# Reshaping a nanobody's grip on a Pseudomonas DNA-binding protein

The most distinctive feature of this site is a cysteine on a strand, lying beside a phenylalanine in a small greasy patch with charged residues around it. The target is a DNA-binding protein from Pseudomonas, and the sequence shown may be only one of its domains. The binder is a nanobody, a single antibody domain that grips its target mostly through three loops called CDRs. Structures and outcomes alike were computed from models of the two proteins together; nothing was measured.

Target sequence: MMEAVTGTIKVYNRNTREGLIALDGDDELVCLDHLSSAYTRWREGQRVQFARIHRPKGVFAFRIRLI

Starting binder sequence: QVQLVESGGGLVQAGGSLRLSCAVSGRTGSPSAMGWFRQAPGKEREFVATIITIINMELYADSVKGRFTISRDTAKNMVFLQMNSLKIEDTALYYCAVKYGKISSDLKSESSYDYWGQGTQVTVSS

Modelled complex:
């Protein structure tokens, strides 16, 4: 599924390269990890556009860009 | 049908340590978040800590940061709370809670959790 959505970075750990994005319009958090993005400087409050991908562990963001 | 059983509570002197355990049964698959809340007499239940199991991210209440550590055993569907440097103010009934499926954006709110244990008492004496 390649539908683009928007959200806000809620938390990101640079050491583990894992974080969470609050999806706009829903009460849902979407995960991000090193497979989601090579960028390692995400910060709480940043606005992003991304697609969602279903992995065995759950739903992850990919193709994340600042907006 | 989902059951959460807390254990490890008791009486401990201030400055001491306790380790709480919560075993989750009655449903296949793992919770997406597992957490701990506590309620002191006459107070509202408050958030303590949660672990997001999908990426193993930990959240803590400010009052326990640096003293408490949440962890889990994926194979046994268990979550733990290691409590160090205990204070009299930590006295409360401690509840385990779990969320399945989509993770709510407010995991520090008790309304974000689907199932609750009966609680285990922690009493810290001077």
């Amino acid at each position: 599924m390649m539908e683009a959505v928007t959200g806000t970075i809620k938390v990101y750990n640079r050491n583990t390269r894992e974080g969470l994005i609050a999806l706009d319009g829903d009460d849902e958090l979407v995960c991000l990890d090193h497979l989601s993005s090579a960028y390692t400087r995400w910060r709480e409050g940043q606005r992003v556009q991304f697609a969602r991908i279903h992995r065995p562990k759950g739903v992850f963001a990919f193709r994340i860009r600042l907006i | 049908q989902v059951q959460l059983v807390e254990s490890g509570g008791g009486l401990v002197q201030a400055g001491g340590s306790l380790r709480l355990s919560c075993a989750v049964s009655g449903r296949t698959g793992s919770p997406s978040a597992m957490g701990w809340f506590r309620q002191a007499p006459g107070k509202e239940r408050e958030f303590v800590a949660t672990i997001i199991t999908i990426i193993n991210m930990e959240l803590y209440a400010d009052s326990v940061k640096g003293r408490f550590t949440i962890s889990r055993d994926t194979a046994k569907n268990m979550v733990f709370l290691q409590m160090n440097s205990l204070k009299i103010e930590d006295t409360a009934l401690y509840y385990c809670a779990v969320k399945y499926g989509k993770i709510s954006s407010d995991l520090k709110s008790e309304s974000s959790y689907d199932y609750w244990g009966q609680g285990t008492q922690v009493t810290v004496s001077s």

Residues are numbered sequentially along each chain, not by an antibody scheme.

The cysteine is the target's Cys31 and its neighbor is Phe60. Leu20, Val11 and Leu29 extend the nonpolar surface, while Asp26, Asp27, Glu18 and Glu28 bring negative charge, and Lys10 and Lys57 positive. In the starting model, the binder's CDR2 covered the greasy part: Ile54 and Ile55 sat on Cys31 and Phe60, and Ile52 and Met57 on Leu20. CDR3 ran along Leu29 and the acids, with Ile103 pairing backbone to backbone with Leu29, and Ser105 hydrogen-bonded to Asp27. Each round below tested one or two mutations against the best design so far, the current lead.

Round 1. The mutations were Ile55Met in CDR2 and Ser104Glu in CDR3. The binder with both was predicted to bind the target less avidly than the current lead, so the starting design stayed. Ile55 had packed against Glu18, Gly19, Leu20, Cys31 and Phe60, and Ser104 had only grazed Asp27 and Leu29. Neither new residue was placed reliably by the model. A glutamate near Asp27 would plausibly suffer from like charges, but the pair cannot be separated.

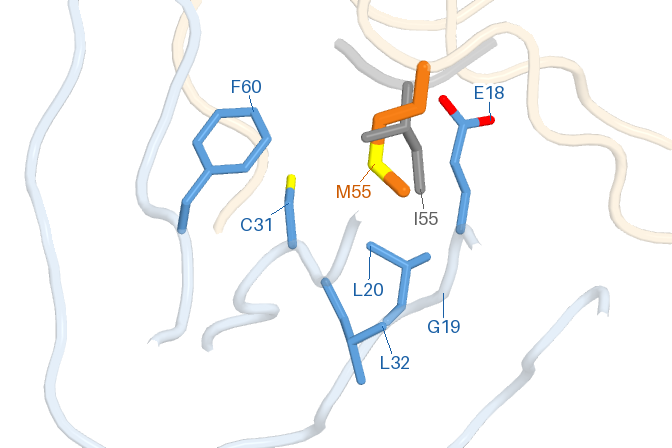
Close-up of Ile55Met near the target's Leu20, Cys31 and Phe60, with the old side chain gray, the new one orange and target residues blue. The close-ups each come from a single predicted structure, whose polar contacts are dashed; the text goes by what most predictions agree on, which may be fewer bonds.

Round 2. Met57Ile in CDR2 was combined with Ser104Pro in CDR3. The interface after these mutations was predicted to be more stable, and the pair was carried forward. Met57 had lain on Val11, Glu18 and Leu20; Ile57 kept the last two. Pro104 grazed Asp27 and Leu29 just as the serine had. Nearby, the backbone of Asn56 gained a hydrogen bond to Glu18, which may have helped, though neither mutation can claim the credit alone.

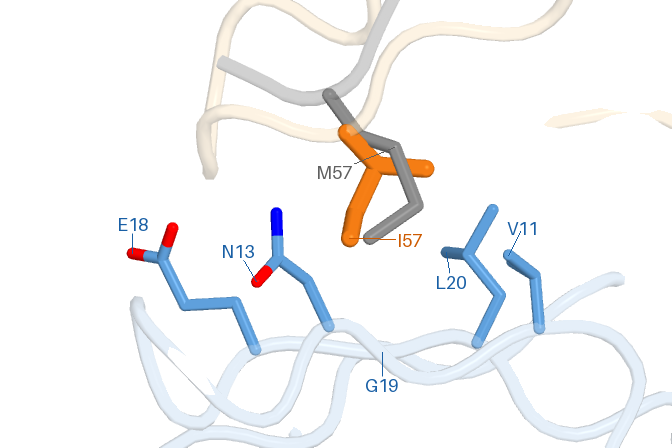
Close-up of Met57Ile beside the target's Val11, Glu18 and Leu20.

Round 3. Leu59Trp, at the end of CDR2, was tested alone. Predicted binding went up by a large margin, and Trp59 joined the current lead. Leu59 had made no steady contact with the target, whereas the tryptophan packed on Leu20. The likely reason is that a large aromatic side chain covered nonpolar surface that the leucine had left open.

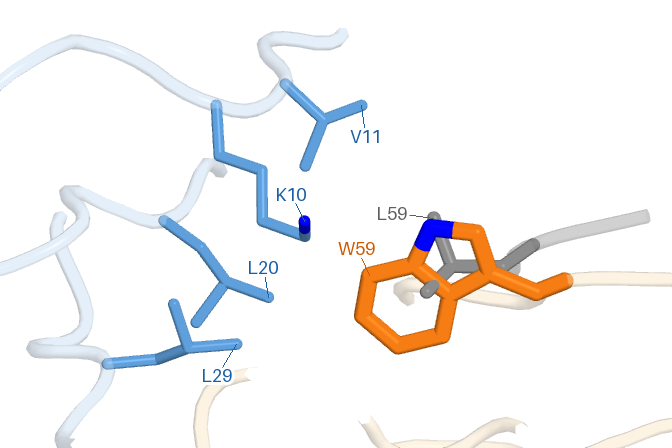
Close-up of Leu59Trp near the target's Lys10, Val11 and Leu20.

Round 4. The mutations were Trp59Gln and Pro104Arg. In the simulated complex, this variant was predicted to bind far less favorably than the current lead, which was kept. Gln59 merely grazed Leu20, where Trp59 had packed. Arg104 touched Asp27 and Leu29 as lightly as the proline had, and Ser105 exchanged its two hydrogen bonds to Asp27 for one between backbones. Losing the aromatic cover on Leu20 is a plausible cause, but the arginine was not tested separately.

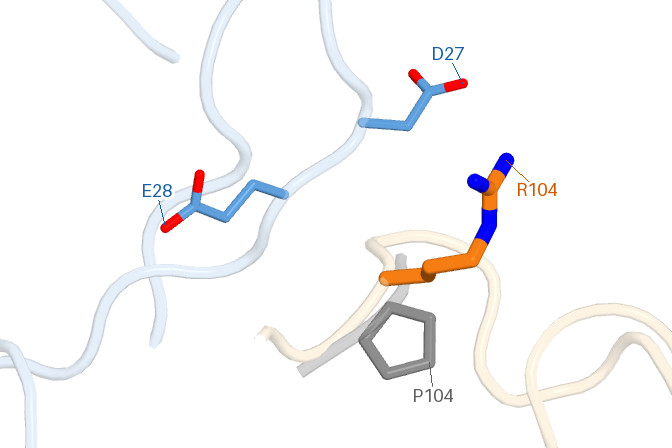
Close-up of Pro104Arg near the target's Asp27 and Glu28.

Round 5. Two CDR3 mutations, Ile103Val and Asp106Glu, were examined together. Binding was predicted to be strongly diminished by them, and the current lead stood. Val103 still packed on Leu29 but lost the backbone pairing that Ile103 had made there. Residue 106 shifted from grazing Asp27 to grazing Lys10, and Trp59 left Leu20 for Lys10 and Val11. The lost pairing and the displaced tryptophan may both have contributed.

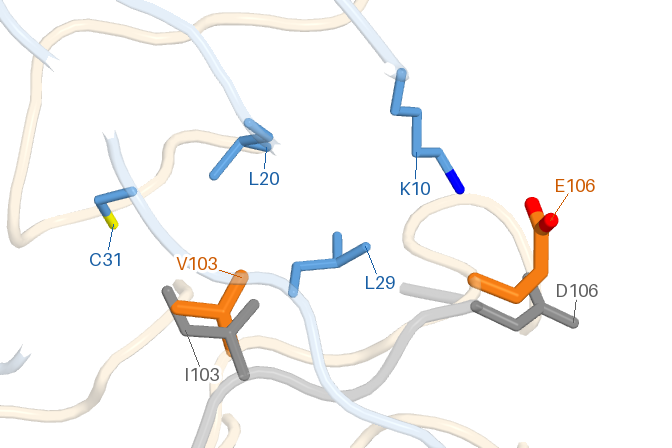
Close-up of Ile103Val and Asp106Glu, with the target's Lys10, Leu20 and Leu29.

Round 6. Ile55Val in CDR2 was paired with Ser105Thr in CDR3. The binder with both was predicted to bind more avidly than the current lead, and both were carried forward. Val55 gave up Gly19 but still covered Glu18, Leu20, Cys31 and Phe60. Thr105 kept both hydrogen bonds to Asp27 and its packing on Asp27 and Leu29, and added Glu28. Threonine's extra methyl group probably accounts for that added contact; which mutation mattered more is unknown.

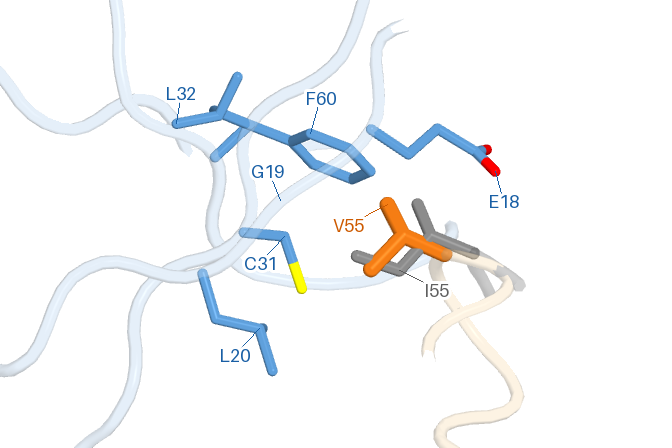
Close-up of Ile55Val against the target's Glu18, Leu20, Cys31 and Phe60.

Round 7. Ile52Arg in CDR2 came with Ile103Leu in CDR3. The interface was predicted to be much less stable, and the current lead remained. Ile52 had by then been touching Leu20 only lightly, while Ile103 packed on Leu29 and paired with its backbone. Neither replacement was placed with confidence, so the contacts offer no direct explanation. A charged arginine facing nonpolar Leu20 is a reasonable suspect.

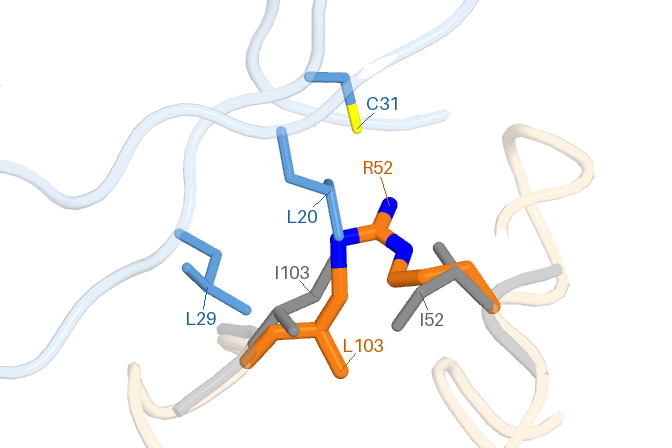
Close-up of Ile52Arg and Ile103Leu near the target's Leu20, Leu29 and Cys31.

Round 8. Ile52Trp was tested alone. Predicted binding went down sharply, and the mutation was dropped. Trp52 did pack on Leu20 and Leu29, more than Ile52 had managed. In exchange, Trp59 lost Leu20, Asn56 lost its backbone hydrogen bond to Glu18, and Ile103 lost its pairing with Leu29. The tryptophan was probably too bulky for this spot and disturbed its neighbors.

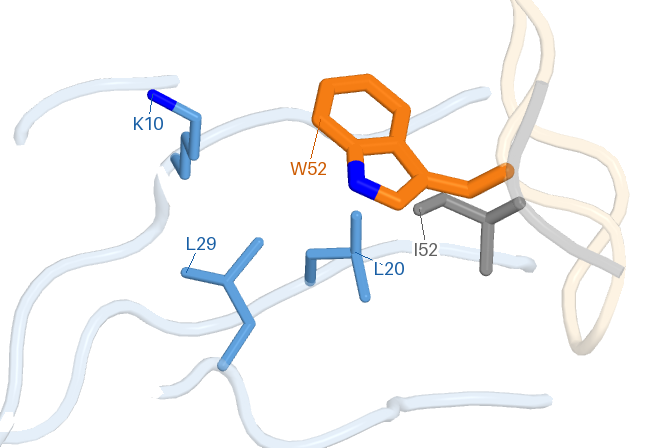
Close-up of Ile52Trp near the target's Lys10, Leu20 and Leu29.

Round 9. The mutations were Ile52Val and Thr105Met. In the simulated complex, the variant was predicted to bind about as favorably as the current lead, which was not replaced. Val52 packed on Leu20, and Met105 reached Ala22 while keeping Asp27, Glu28 and Leu29. Against that, one of residue 105's two hydrogen bonds to Asp27 disappeared, as did Asn56's bond to Glu18. The added nonpolar contact may have roughly paid for the lost polar ones.

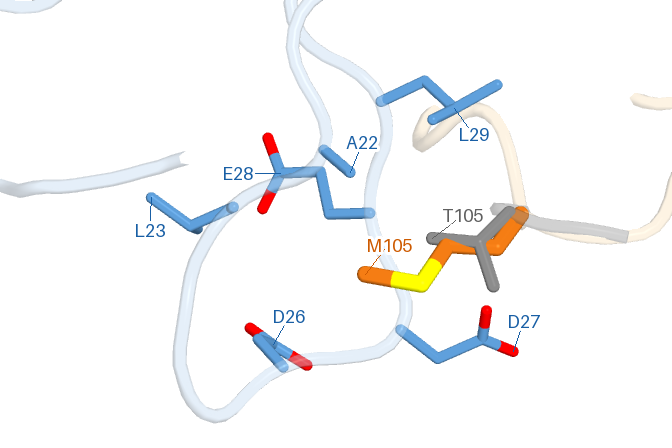
Close-up of Thr105Met near the target's Ala22, Asp27, Glu28 and Leu29.

Round 10. Ser32Lys, in CDR1, was examined by itself. Binding was predicted to be essentially unaffected, and the current lead stayed. Ser32 had made no steady contact with the target; Lys32 only brushed Lys57. Two positive charges offer each other no attraction, which fits the absence of any gain.

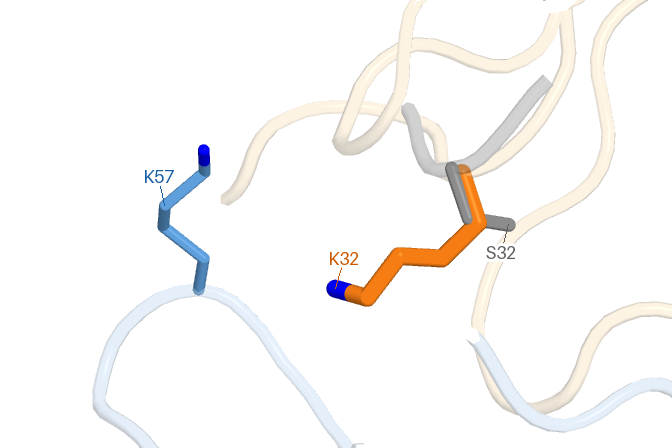
Close-up of Ser32Lys near the target's Lys57.

Round 11. Lys102Arg, in CDR3, was also a single mutation. The binder carrying it was predicted to bind about as avidly as the current lead, so nothing changed. Lys102 had packed on Glu28. Arg102 did the same, and its side chain added a hydrogen bond to the backbone of Asp27. Both residues are positively charged and so suit this acidic edge, which may be why the swap mattered little.

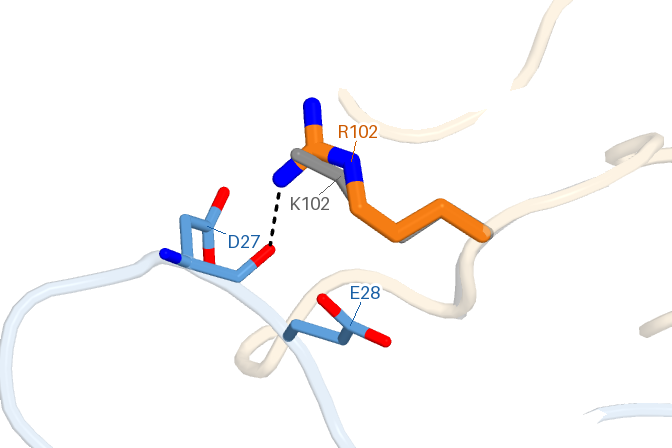
Close-up of Lys102Arg near the target's Asp27 and Glu28.

Round 12. Ile52Ser and Ile57Arg were introduced together in CDR2. The interface was predicted to be much less stable, and the current lead was kept. Ile57 had been packing on Val11, Gly19 and Leu20, with Ile52 grazing Leu20. The model gave no reliable position for either new residue. Putting a charge where Ile57 met nonpolar surface is the likelier problem, though the pair leaves this open.

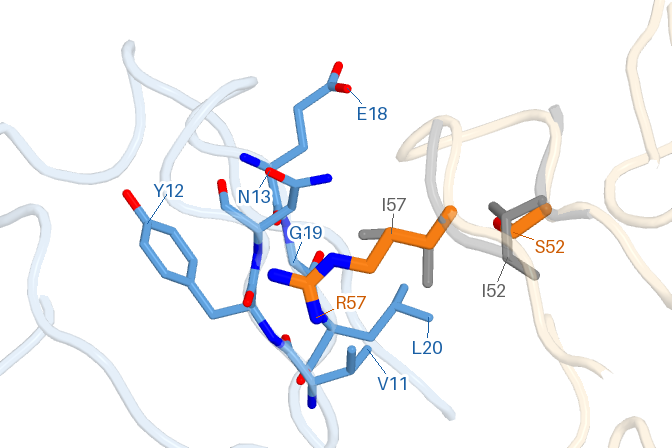
Close-up of Ile57Arg and Ile52Ser, laid onto the earlier design's pose, near the target's Val11, Gly19 and Leu20.

Round 13. Ile57Pro was tested alone. Predicted binding went down sharply, and the mutation was not carried forward. Pro57 still packed on Val11 and Leu20, losing only Gly19. So small a change in contacts hardly explains so large a drop; proline's rigidity may have strained the loop, but the contacts do not show it.

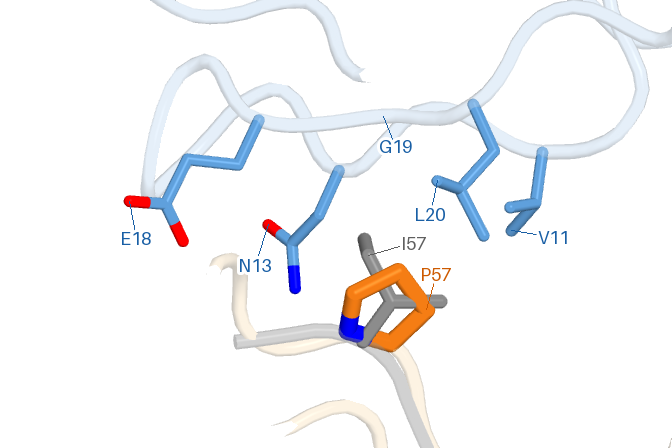
Close-up of Ile57Pro near the target's Val11, Gly19 and Leu20.

Round 14. Leu107Ser, in CDR3, was another single mutation. In the simulated complex, it was predicted to bind less favorably than the current lead, which held. Residue 107 made no steady contact with the target before or after. Yet Ile103 lost its pairing with Leu29, and Thr105 lost both hydrogen bonds to Asp27, while Trp59 gained Val11. Replacing a nonpolar side chain with a small polar one may have unsettled CDR3 indirectly.

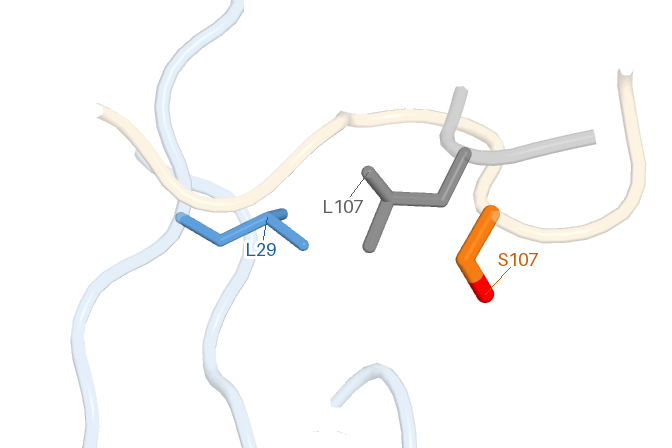
Close-up of Leu107Ser near the target's Leu29.

Round 15. The neighboring CDR3 mutations Ile103Arg and Pro104Tyr were examined together. Binding was predicted to be greatly diminished, and the current lead remained. Arg103 formed salt bridges with Asp26 and Glu28, and Tyr104 took over both the packing on Leu29 and the backbone pairing with it. Meanwhile Val55 and Ile57 came off Leu20, and Lys102 left Glu28. The new charge contacts apparently did not repay the lost nonpolar ones.

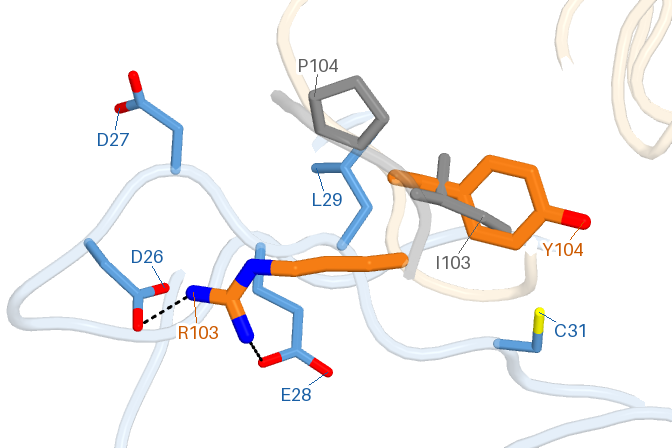
Close-up of Ile103Arg and Pro104Tyr near the target's Asp26, Glu28 and Leu29.

Round 16. Pro104Arg returned, this time with Leu107Tyr. The binder with both was predicted to bind far less avidly than the current lead, and neither was kept. Arg104 now formed a salt bridge with Asp27, and Tyr107 grazed Leu29. Thr105, however, exchanged its two hydrogen bonds to Asp27 for a single backbone pairing and lost its packing on Glu28. Disruption at Thr105 may have outweighed the added charge attraction.

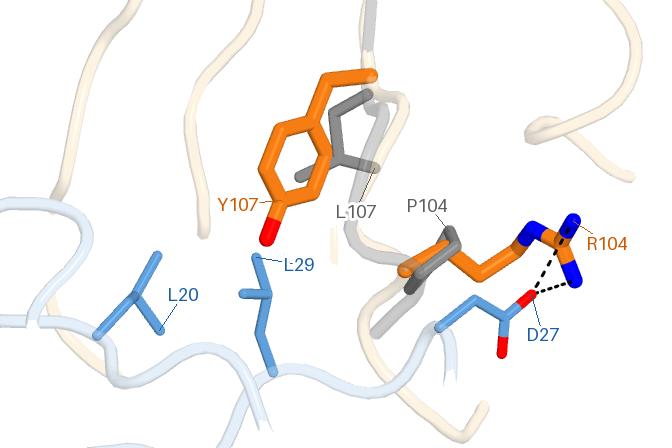
Close-up of Pro104Arg and Leu107Tyr near the target's Leu20, Asp27 and Leu29.

Round 17. Ile54Pro in CDR2 was combined with Ile103Leu in CDR3. The interface was predicted to be about as stable as before, so the current lead was retained. Pro54 stayed on Cys31, Lys57 and Phe60 but lost the backbone hydrogen bond to Lys57. Leu103 kept its pairing with Leu29 but not its packing there. Nonpolar cover over Cys31 and Phe60 survived, which may be why little changed. Leucine at 103 had also appeared in Round 7's poor pair; its tolerance here shifts suspicion toward Arg52, without proving it.

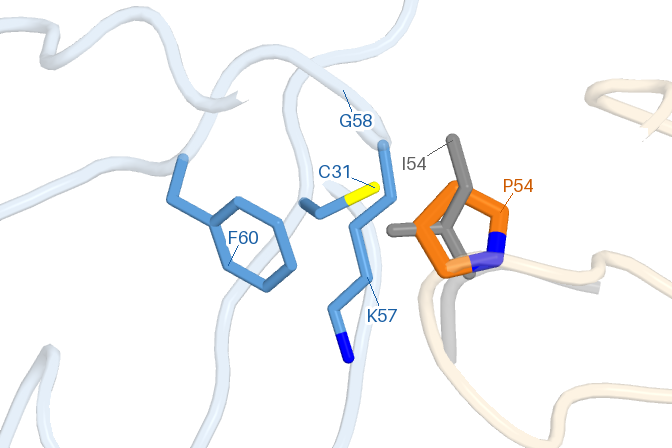
Close-up of Ile54Pro near the target's Cys31, Lys57 and Phe60.

Round 18. Pro104Ile was tested alone. Predicted binding went down, and Pro104 stayed. Ile104 packed on Asp27, and Lys102 gained salt bridges with Asp26 and Asp27. Thr105 again lost its two earlier hydrogen bonds to Asp27, gaining a backbone pairing instead, and came away from Glu28. A nonpolar side chain against a charged aspartate is a poor match, which may have added to the cost.

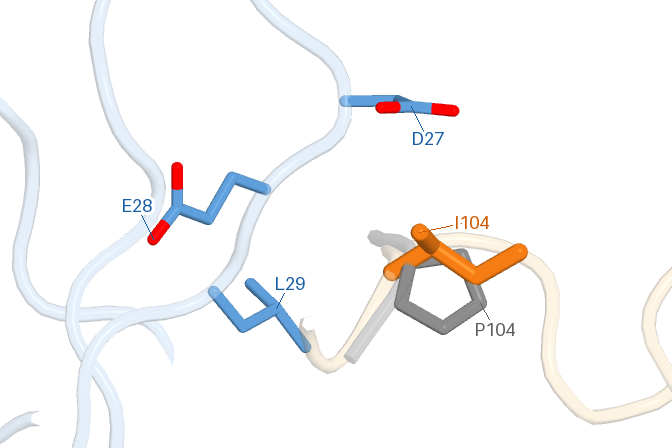
Close-up of Pro104Ile near the target's Asp27, Glu28 and Leu29.

The best design overall was the lead established in Round 6. It carried Ile55Val, Met57Ile, Leu59Trp, Ser104Pro and Ser105Thr, and was predicted to bind far better than the starting binder. The model's confidence in its interface was moderate.

Final binder sequence: QVQLVESGGGLVQAGGSLRLSCAVSGRTGSPSAMGWFRQAPGKEREFVATIITIVNIEWYADSVKGRFTISRDTAKNMVFLQMNSLKIEDTALYYCAVKYGKIPTDLKSESSYDYWGQGTQVTVSS

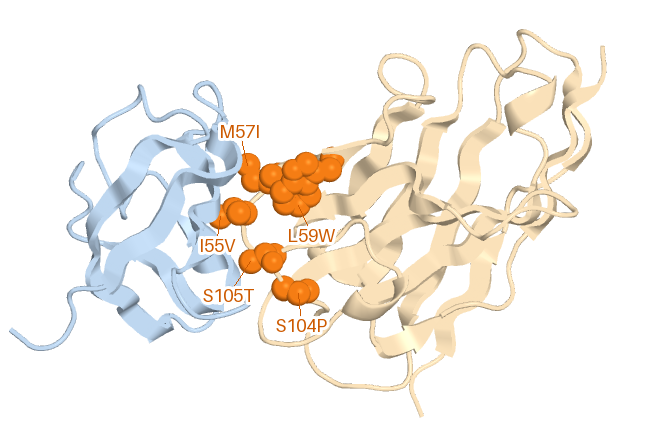
The whole final complex, with the target pale blue, the binder pale orange and the side chains that differ from the start shown as orange spheres.

## What this target wants from a binder

The predictions favor a nonpolar CDR2 laid over Leu20, Val11, Cys31 and Phe60. The clearest single lesson is at position 59, where tryptophan on Leu20 brought a large predicted gain by itself. Position 57 favors isoleucine: proline alone was predicted to be much worse, and arginine failed in a pair. At 55, valine came through in a favorable pair and methionine in an unfavorable one, so a compact branched side chain looks the safer choice. Position 54 needs nonpolar cover over Cys31 and Phe60, and even proline seemed to provide it. Position 52 has little room: valine was tolerated in a pair, tryptophan alone was costly, and arginine and serine appeared only in poor pairs.

In CDR3, position 103 favors isoleucine, with leucine tolerated in one pair; valine and arginine both came in pairs predicted to be far worse. Position 105 favors threonine, which hydrogen-bonds to Asp27 and packs beside it, though methionine held even in a pair. Position 102 wants a positive charge near Glu28, and lysine and arginine served equally well. Proline is the best choice seen at 104, where isoleucine alone was worse and arginine and tyrosine fared badly in pairs. Leucine at 107 is worth keeping even without steady contact, since serine alone was predicted to weaken binding.

The broader caution is that a new contact is not automatically a gain. Several mutations added packing or salt bridges in the model and were still predicted to bind worse, often as neighboring contacts were lost. The predictions favor filling open nonpolar surface while leaving the contacts around Leu20, Asp27 and Leu29 undisturbed.